Biochemist: The target is NFATC2-interacting protein from Percomorphaceae, possibly just one domain of it, and the binder is a 125-residue nanobody.

Target sequence: MAAEDSSATKSSSSLTVRLQSKDRDSSQEFSLHRDAPLGSIFSQYMSKMSAPAKSKVRFHFDGCKVTDRQTPAQLDMEDGDIIEVWT

Starting nanobody: QVQLVESGGGSVQAGGSLRLSCAASGYTISNLPKGWFRQAPGKEREGVAALRVGSGRTYYADSVKGRFTVSLDNAKNTVYLQMNSLKPEDTALYYCAALNPLGISRLRAASVLYWGQGTQVTVSA

Modelled complex:
Amino acid sequence: MAAEDSSATKSSSSLTVRLQSKDRDSSQEFSLHRDAPLGSIFSQYMSKMSAPAKSKVRFHFDGCKVTDRQTPAQLDMEDGDIIEVWT
Amino acid sequence: QVQLVESGGGSVQAGGSLRLSCAASGYTISNLPKGWFRQAPGKEREGVAALRVGSGRTYYADSVKGRFTVSLDNAKNTVYLQMNSLKPEDTALYYCAALNPLGISRLRAASVLYWGQGTQVTVSA
């Protein structure tokens, strides 16, 4: 049997983004469309956090603060890219 | 303030190797993508290699793929360019750069936010 379809999944409009916190030594992966606002995965990431903890969370891509309204496409993100979570 | 200080340039015969270093200082650039550009006499500055600090993802010009390796030592905030199998056409002034995340994969000089002063690499036949 031929290998699983590898090329079609990498060319799709969806990508995997890893949210990584070095302070907590943790990471979590999310999938979203390149045109979807990052806020959707930020909300999922923060869903288990206390209200005080949520208020301190900041998200950065390549050293630049990112907002919940920005999209992977606007940030020129690629599959497997990392957003740093600062707390 | 922001500084990018290159070192490791020099003269080498074709087929040889050199390793360039770039010490980056300044909070503003610590997490920005880092890269190497070069300018040969009479030519425009061109991108050579770059990496994203967060993910470690790297990008290379077609002309150097397989010969050059860009890497980062986070503890020292120092980016390196290992240059192997050097050719006379690699002769150029090499610049360290801190880049805007947008467009890094295309290695465009227009994406550079901060330039180093450059270090000369000369490859003789």

Which site are we discussing?

Structural biologist: It spans the target's loop residues F61 to C64, Q70, D76 and E78 to D81, with Q74 and L75 in helix and I82, E84 and W86 in strand. Numbering is sequential along each chain, rather than by an antibody scheme. Every structure and binding effect here is predicted, and none is measured. We compare each mutant with the best design so far, the reference. The starting nanobody has no dependable modelled position on the target.

Biochemist: How does P101Y+S105K in the nanobody compare with the start?

Structural biologist: It probably outperforms it, and becomes the reference. Both swaps lie in CDR3, and the nanobody now adopts a defined pose. Y101 rests against the target's F61, D62, C64 and L75, while K105 lies along D76 and E78, forming a salt bridge with D76. An aromatic ring suits that largely hydrophobic patch and a positive charge suits the acids, but the swaps arrive together, so neither can claim the credit.

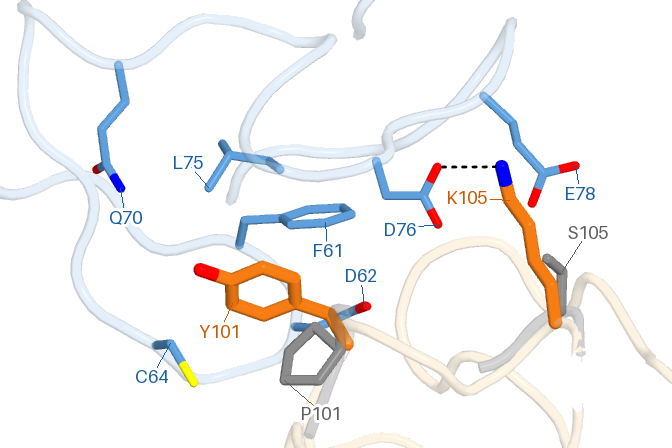
P101Y+S105K near target F61, D62, C64, L75, D76 and E78, with old side chains gray, new ones orange and target residues blue. Throughout, dashed lines are the polar contacts of just the one model drawn; the discussion ignores those that don't recur across predictions.

Biochemist: Is the L32K mutant a poorer binder than the reference?

Structural biologist: No, it is predicted to be a better one, and we carry it forward. In CDR1, L32 only grazes the target's D62 and C64. K32 instead makes a hydrogen bond to the backbone of G63, so the gain plausibly comes from replacing a marginal contact with a specific polar one.

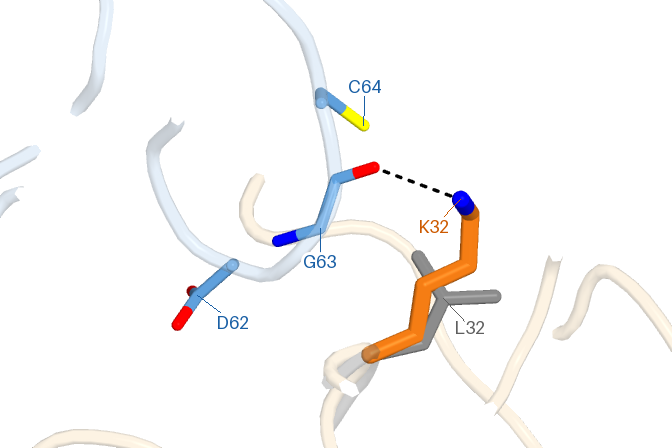
L32K beside target D62, G63 and C64.

Biochemist: What should S55G+K105T do to complex formation?

Structural biologist: It is predicted to be strongly disfavoured, with no reliable pose remaining. S55, in CDR2, only brushes the target's G80, D81 and I82, and glycine could loosen that loop. Threonine at 105 cannot reproduce the salt bridge to D76. That looks the more obvious loss, although the pair doesn't separate them.

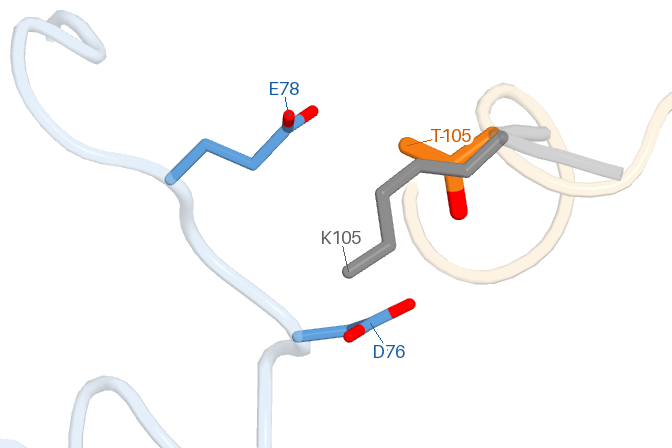
K105T near target D76 and E78, with the mutant laid onto the earlier design's pose.

Biochemist: Does R57K make the nanobody stick better?

Structural biologist: No, predicted binding is much worse, and the pose becomes uncertain. R57, in CDR2, lies against the target's E78, forms salt bridges with E78 and D81, and hydrogen-bonds to the backbone of D79. Lysine keeps the charge, but its compact amino group probably cannot span these partners as arginine's broad guanidinium does.

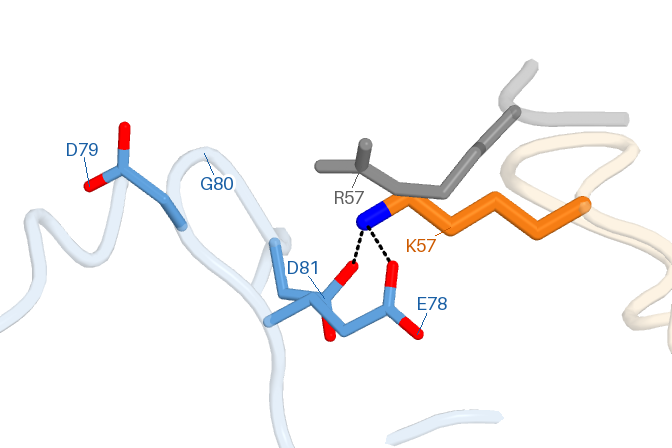
R57K beside target E78, D79, G80 and D81.

Biochemist: Does L102N+K105H compromise recognition?

Structural biologist: Yes, severely in the prediction, which no longer settles on a placement. L102, in CDR3, has only glancing contact with the target's Q74, L75 and D76. Histidine at 105 is shorter than lysine and mostly uncharged at neutral pH, making it a poor salt-bridge partner for D76. Both mutants lacking K105 fare badly, but each carries another swap.

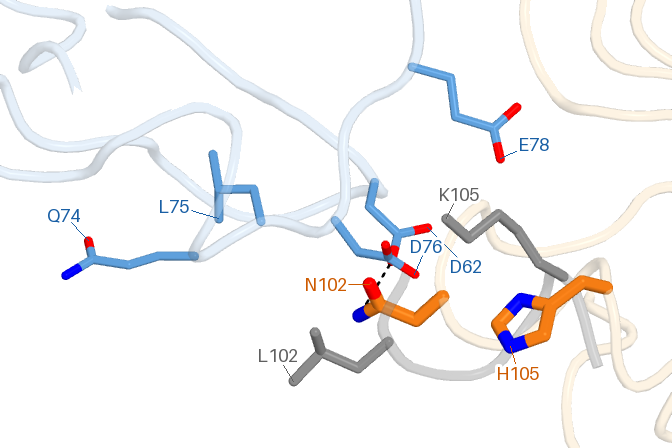
L102N+K105H near target D62, Q74, L75, D76 and E78.

Biochemist: How does P33K measure up?

Structural biologist: It probably underperforms the reference by a wide margin, and has no trustworthy pose. P33, in CDR1, sits against the target's D62. Lysine might seem a natural partner for that acid, but proline's compact shape or its restraint on the backbone may matter more here.

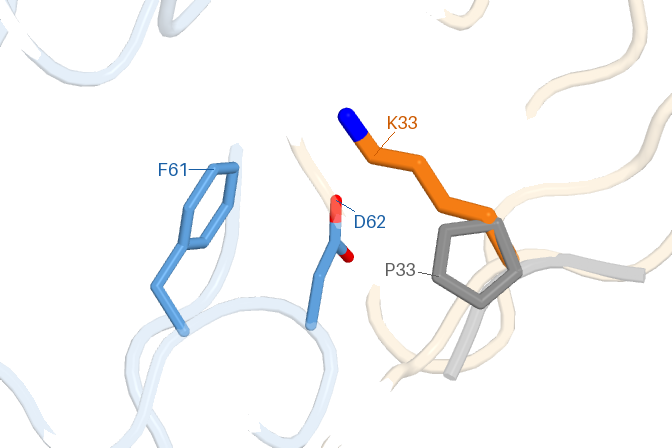
P33K near target F61 and D62, with the mutant laid onto the earlier design's pose.

Biochemist: Is G54V a poorer binder?

Structural biologist: No, it is predicted to be far better, and is the new reference. G54, in CDR2, has no side chain and hardly reaches the target's I82. Valine nestles against both I82 and E84. It likely fills unused space, giving the target's strand a hydrophobic partner.

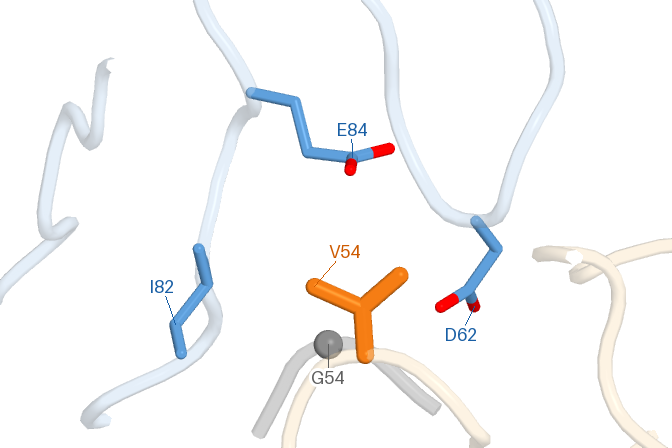
G54V near target D62, I82 and E84.

Biochemist: What is the prediction for Y59D?

Structural biologist: Complex formation is predicted to be strongly disfavoured. Y59, in CDR2, leans on the target's E78 and hydrogen-bonds to it. Aspartate makes no lasting target contact, and brings negative charge toward an acidic surface. The effects also spread: the nanobody's R52 gains a salt bridge with D81, but R52 and Y101 both lose their packing against D62. The new bridge apparently cannot compensate.

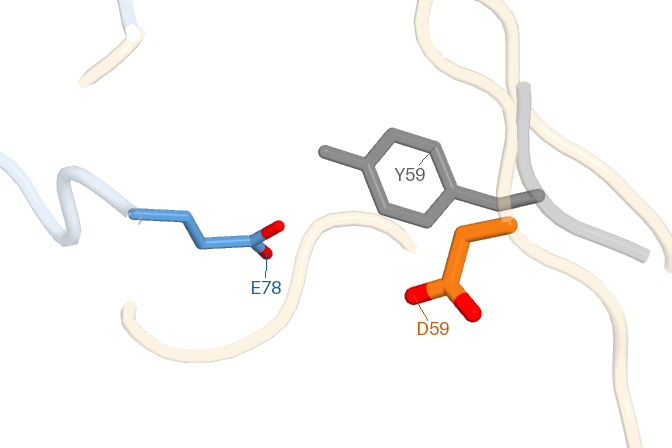
Y59D beside target E78.

Biochemist: Does Y101R+R106S improve binding?

Structural biologist: No, it is expected to make binding worse. R101 still lies against the target's D62, C64 and L75 and adds hydrogen bonds to the backbone of C64 and K65, but loses tyrosine's contact with F61. Further along CDR3, R106 just skims D76, whereas S106 has no persistent contact. Losing the aromatic ring, the charge at 106, or both could be responsible.

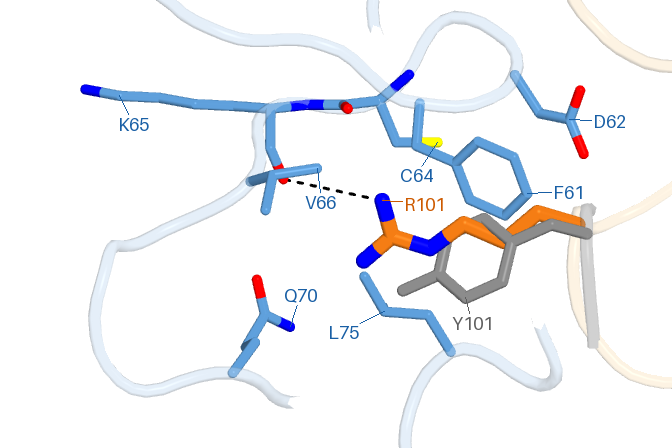
Y101R near target F61, D62, C64, K65 and L75.

Biochemist: Does recognition suffer with V54S+Y101I?

Structural biologist: Yes, it is predicted to suffer badly, leaving no well-defined pose. Serine offers less hydrophobic surface than V54 presents to the target's I82 and E84. Isoleucine is hydrophobic, but lacks the reach and flat face of Y101 against F61, D62, C64 and L75. Both packing sites change at once, so the blame can't be apportioned.

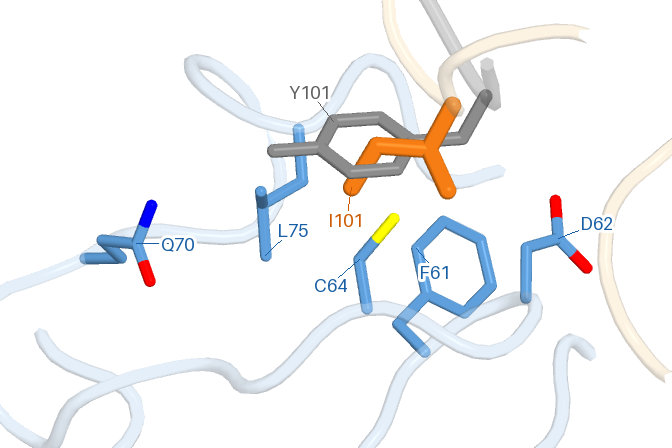
Y101I near target F61, D62, C64, Q70 and L75.

Biochemist: How does L102P affect the binder?

Structural biologist: It probably underperforms the reference. Proline settles against the target's D76, replacing leucine's faint contacts with Q74, L75 and D76, but the neighbouring Y101 loses its packing against D62. Proline may reshape CDR3, gaining a local contact at its neighbour's expense.

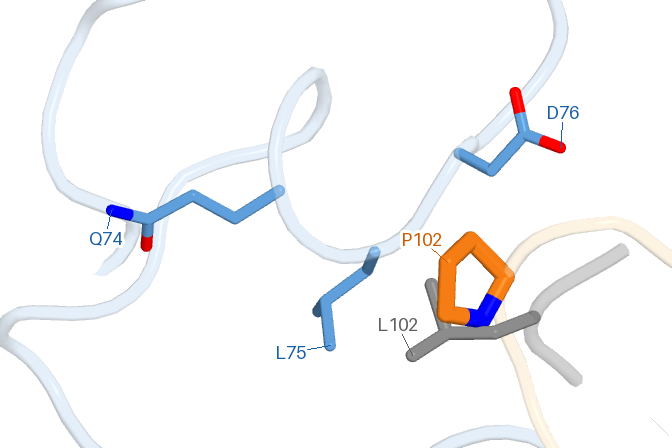
L102P beside target Q74, L75 and D76.

Biochemist: Is Y101N a poorer binder?

Structural biologist: Yes, it is predicted to be poorer. Asparagine keeps contact with the target's F61 and D62 but no longer reaches C64 and L75. This swap isolates position 101, and suggests that tyrosine's value lies in covering the whole patch, which neither asparagine nor arginine manages.

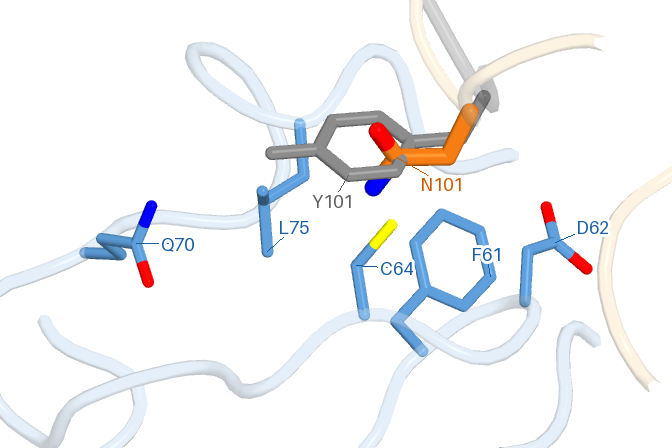
Y101N near target F61, D62, C64, Q70 and L75.

Biochemist: What about complex formation with L102I?

Structural biologist: It is predicted to be heavily disfavoured, and the nanobody can no longer be placed reliably. Leucine's slight contacts with the target's Q74, L75 and D76 don't explain so large an effect. Isoleucine branches closer to the backbone and might disturb the loop, but that is conjecture.

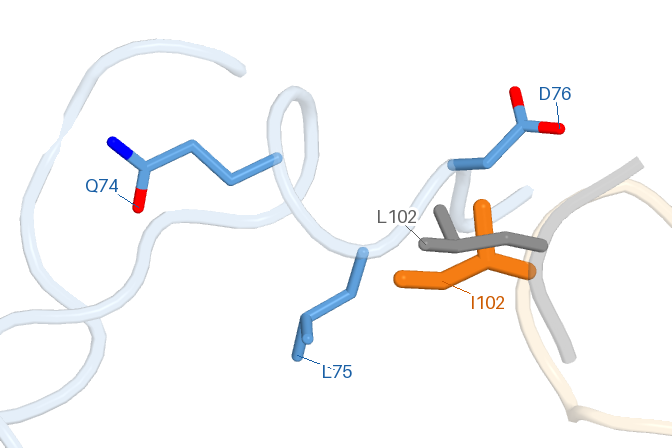
L102I near target Q74, L75 and D76, with the mutant laid onto the earlier design's pose.

Biochemist: Does R52Y give a tighter hold on the target?

Structural biologist: No, predicted binding is far weaker, with no settled pose. R52, in CDR2, rests against the target's D62 and forms salt bridges with D62 and E78, linking separate loops of the site. Tyrosine offers bulk and a hydroxyl, but presumably cannot replace the positive charge between those acids.

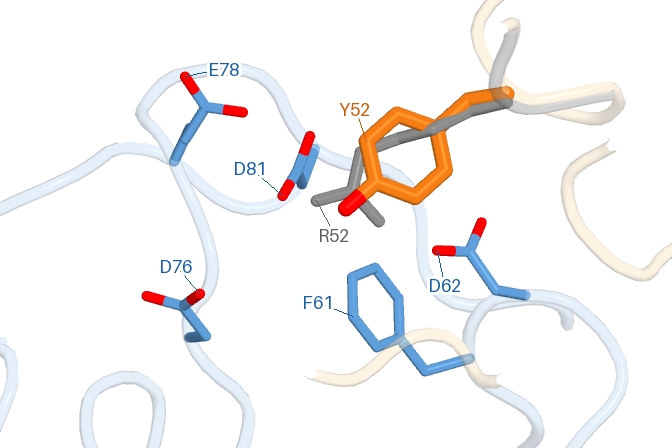
R52Y near target D62, E78 and D81, with the mutant laid onto the earlier design's pose.

Biochemist: Does P33Y+R57H compromise recognition?

Structural biologist: Yes, predicted recognition is badly compromised, and the nanobody docks differently. Y33 keeps proline's contact with the target's D62 and adds a hydrogen bond to it. H57, however, merely grazes D76, and arginine's network with E78, D79 and D81 is gone. That loss is a plausible cause, though both positions are sensitive to single swaps, so either could contribute.

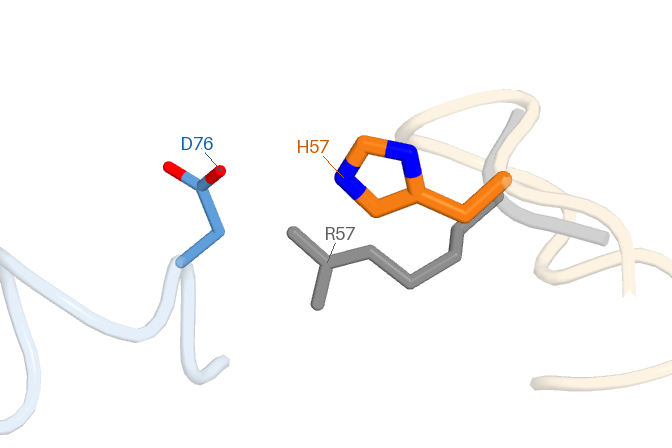
R57H near target D76, with the old binder laid onto the new pose.

Biochemist: How does R52T compare with the reference?

Structural biologist: It probably falls far below it, and yields no convincing pose. Threonine is short and neutral, and cannot recreate the salt bridges to the target's D62 and E78. With large tyrosine and small threonine both faring badly, the likely requirement is arginine's combination of charge and reach.

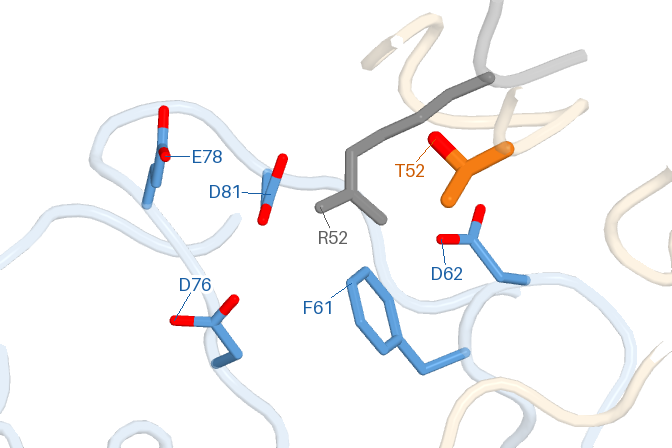
R52T near target F61, D62, D76, E78 and D81.

Biochemist: Is L102K a poorer binder?

Structural biologist: No, it is predicted to be about equivalent, so the reference stays. Lysine lightly touches the target's Q74 and D76, losing leucine's faint contact with L75 and forming no salt bridge, while the nanobody's G103 gains a backbone hydrogen bond to D76. Position 102 evidently needn't be hydrophobic. Since lysine is tolerated where proline and isoleucine are not, its influence on loop shape may matter more than its contacts.

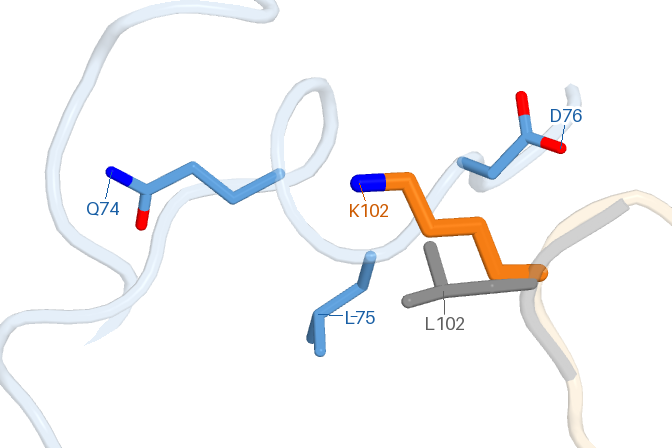
L102K beside target Q74, L75 and D76.

Biochemist: Which design comes out best overall?

Structural biologist: The one carrying L32K+G54V+P101Y+S105K. It is predicted to bind far better than the start, and its modelled interface is well defined.

Final nanobody: QVQLVESGGGSVQAGGSLRLSCAASGYTISNKPKGWFRQAPGKEREGVAALRVVSGRTYYADSVKGRFTVSLDNAKNTVYLQMNSLKPEDTALYYCAALNYLGIKRLRAASVLYWGQGTQVTVSA

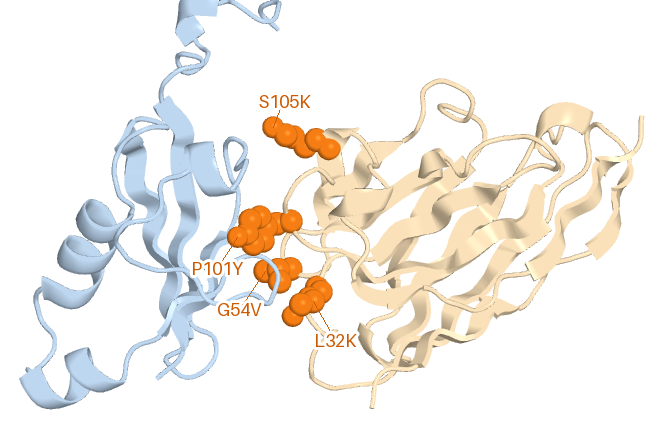
The whole final complex, with the target pale blue, the binder pale orange and side chains that differ from the start as orange spheres.

Biochemist: So what does this target want from a binder?

Structural biologist: The predictions favour precisely placed basic groups against its acidic loops, flanked by hydrophobic packing. In CDR2, they favour R52 bridging the target's D62 and E78, R57 engaging E78, D79 and D81, and Y59 hydrogen-bonding to E78. A small hydrophobic side chain, V54, covers I82 and E84, with S55 also against I82.

In CDR3, they favour the broad ring of Y101 across the target's F61, D62, C64 and L75. K105 pairs with D76, though its contribution is never tested alone. In CDR1, they favour K32 reaching the backbone of G63 and compact P33 against D62, while N31 hydrogen-bonds to E84 in the final model.

They argue against replacing either CDR2 arginine, putting aspartate at 59, shrinking Y101, or placing proline or isoleucine at 102. Positive charge alone is not enough, since lysine is predicted to help at 32, change little at 102 and do great harm at 33 and 57. The charge apparently has to come on a side chain whose shape fits that spot.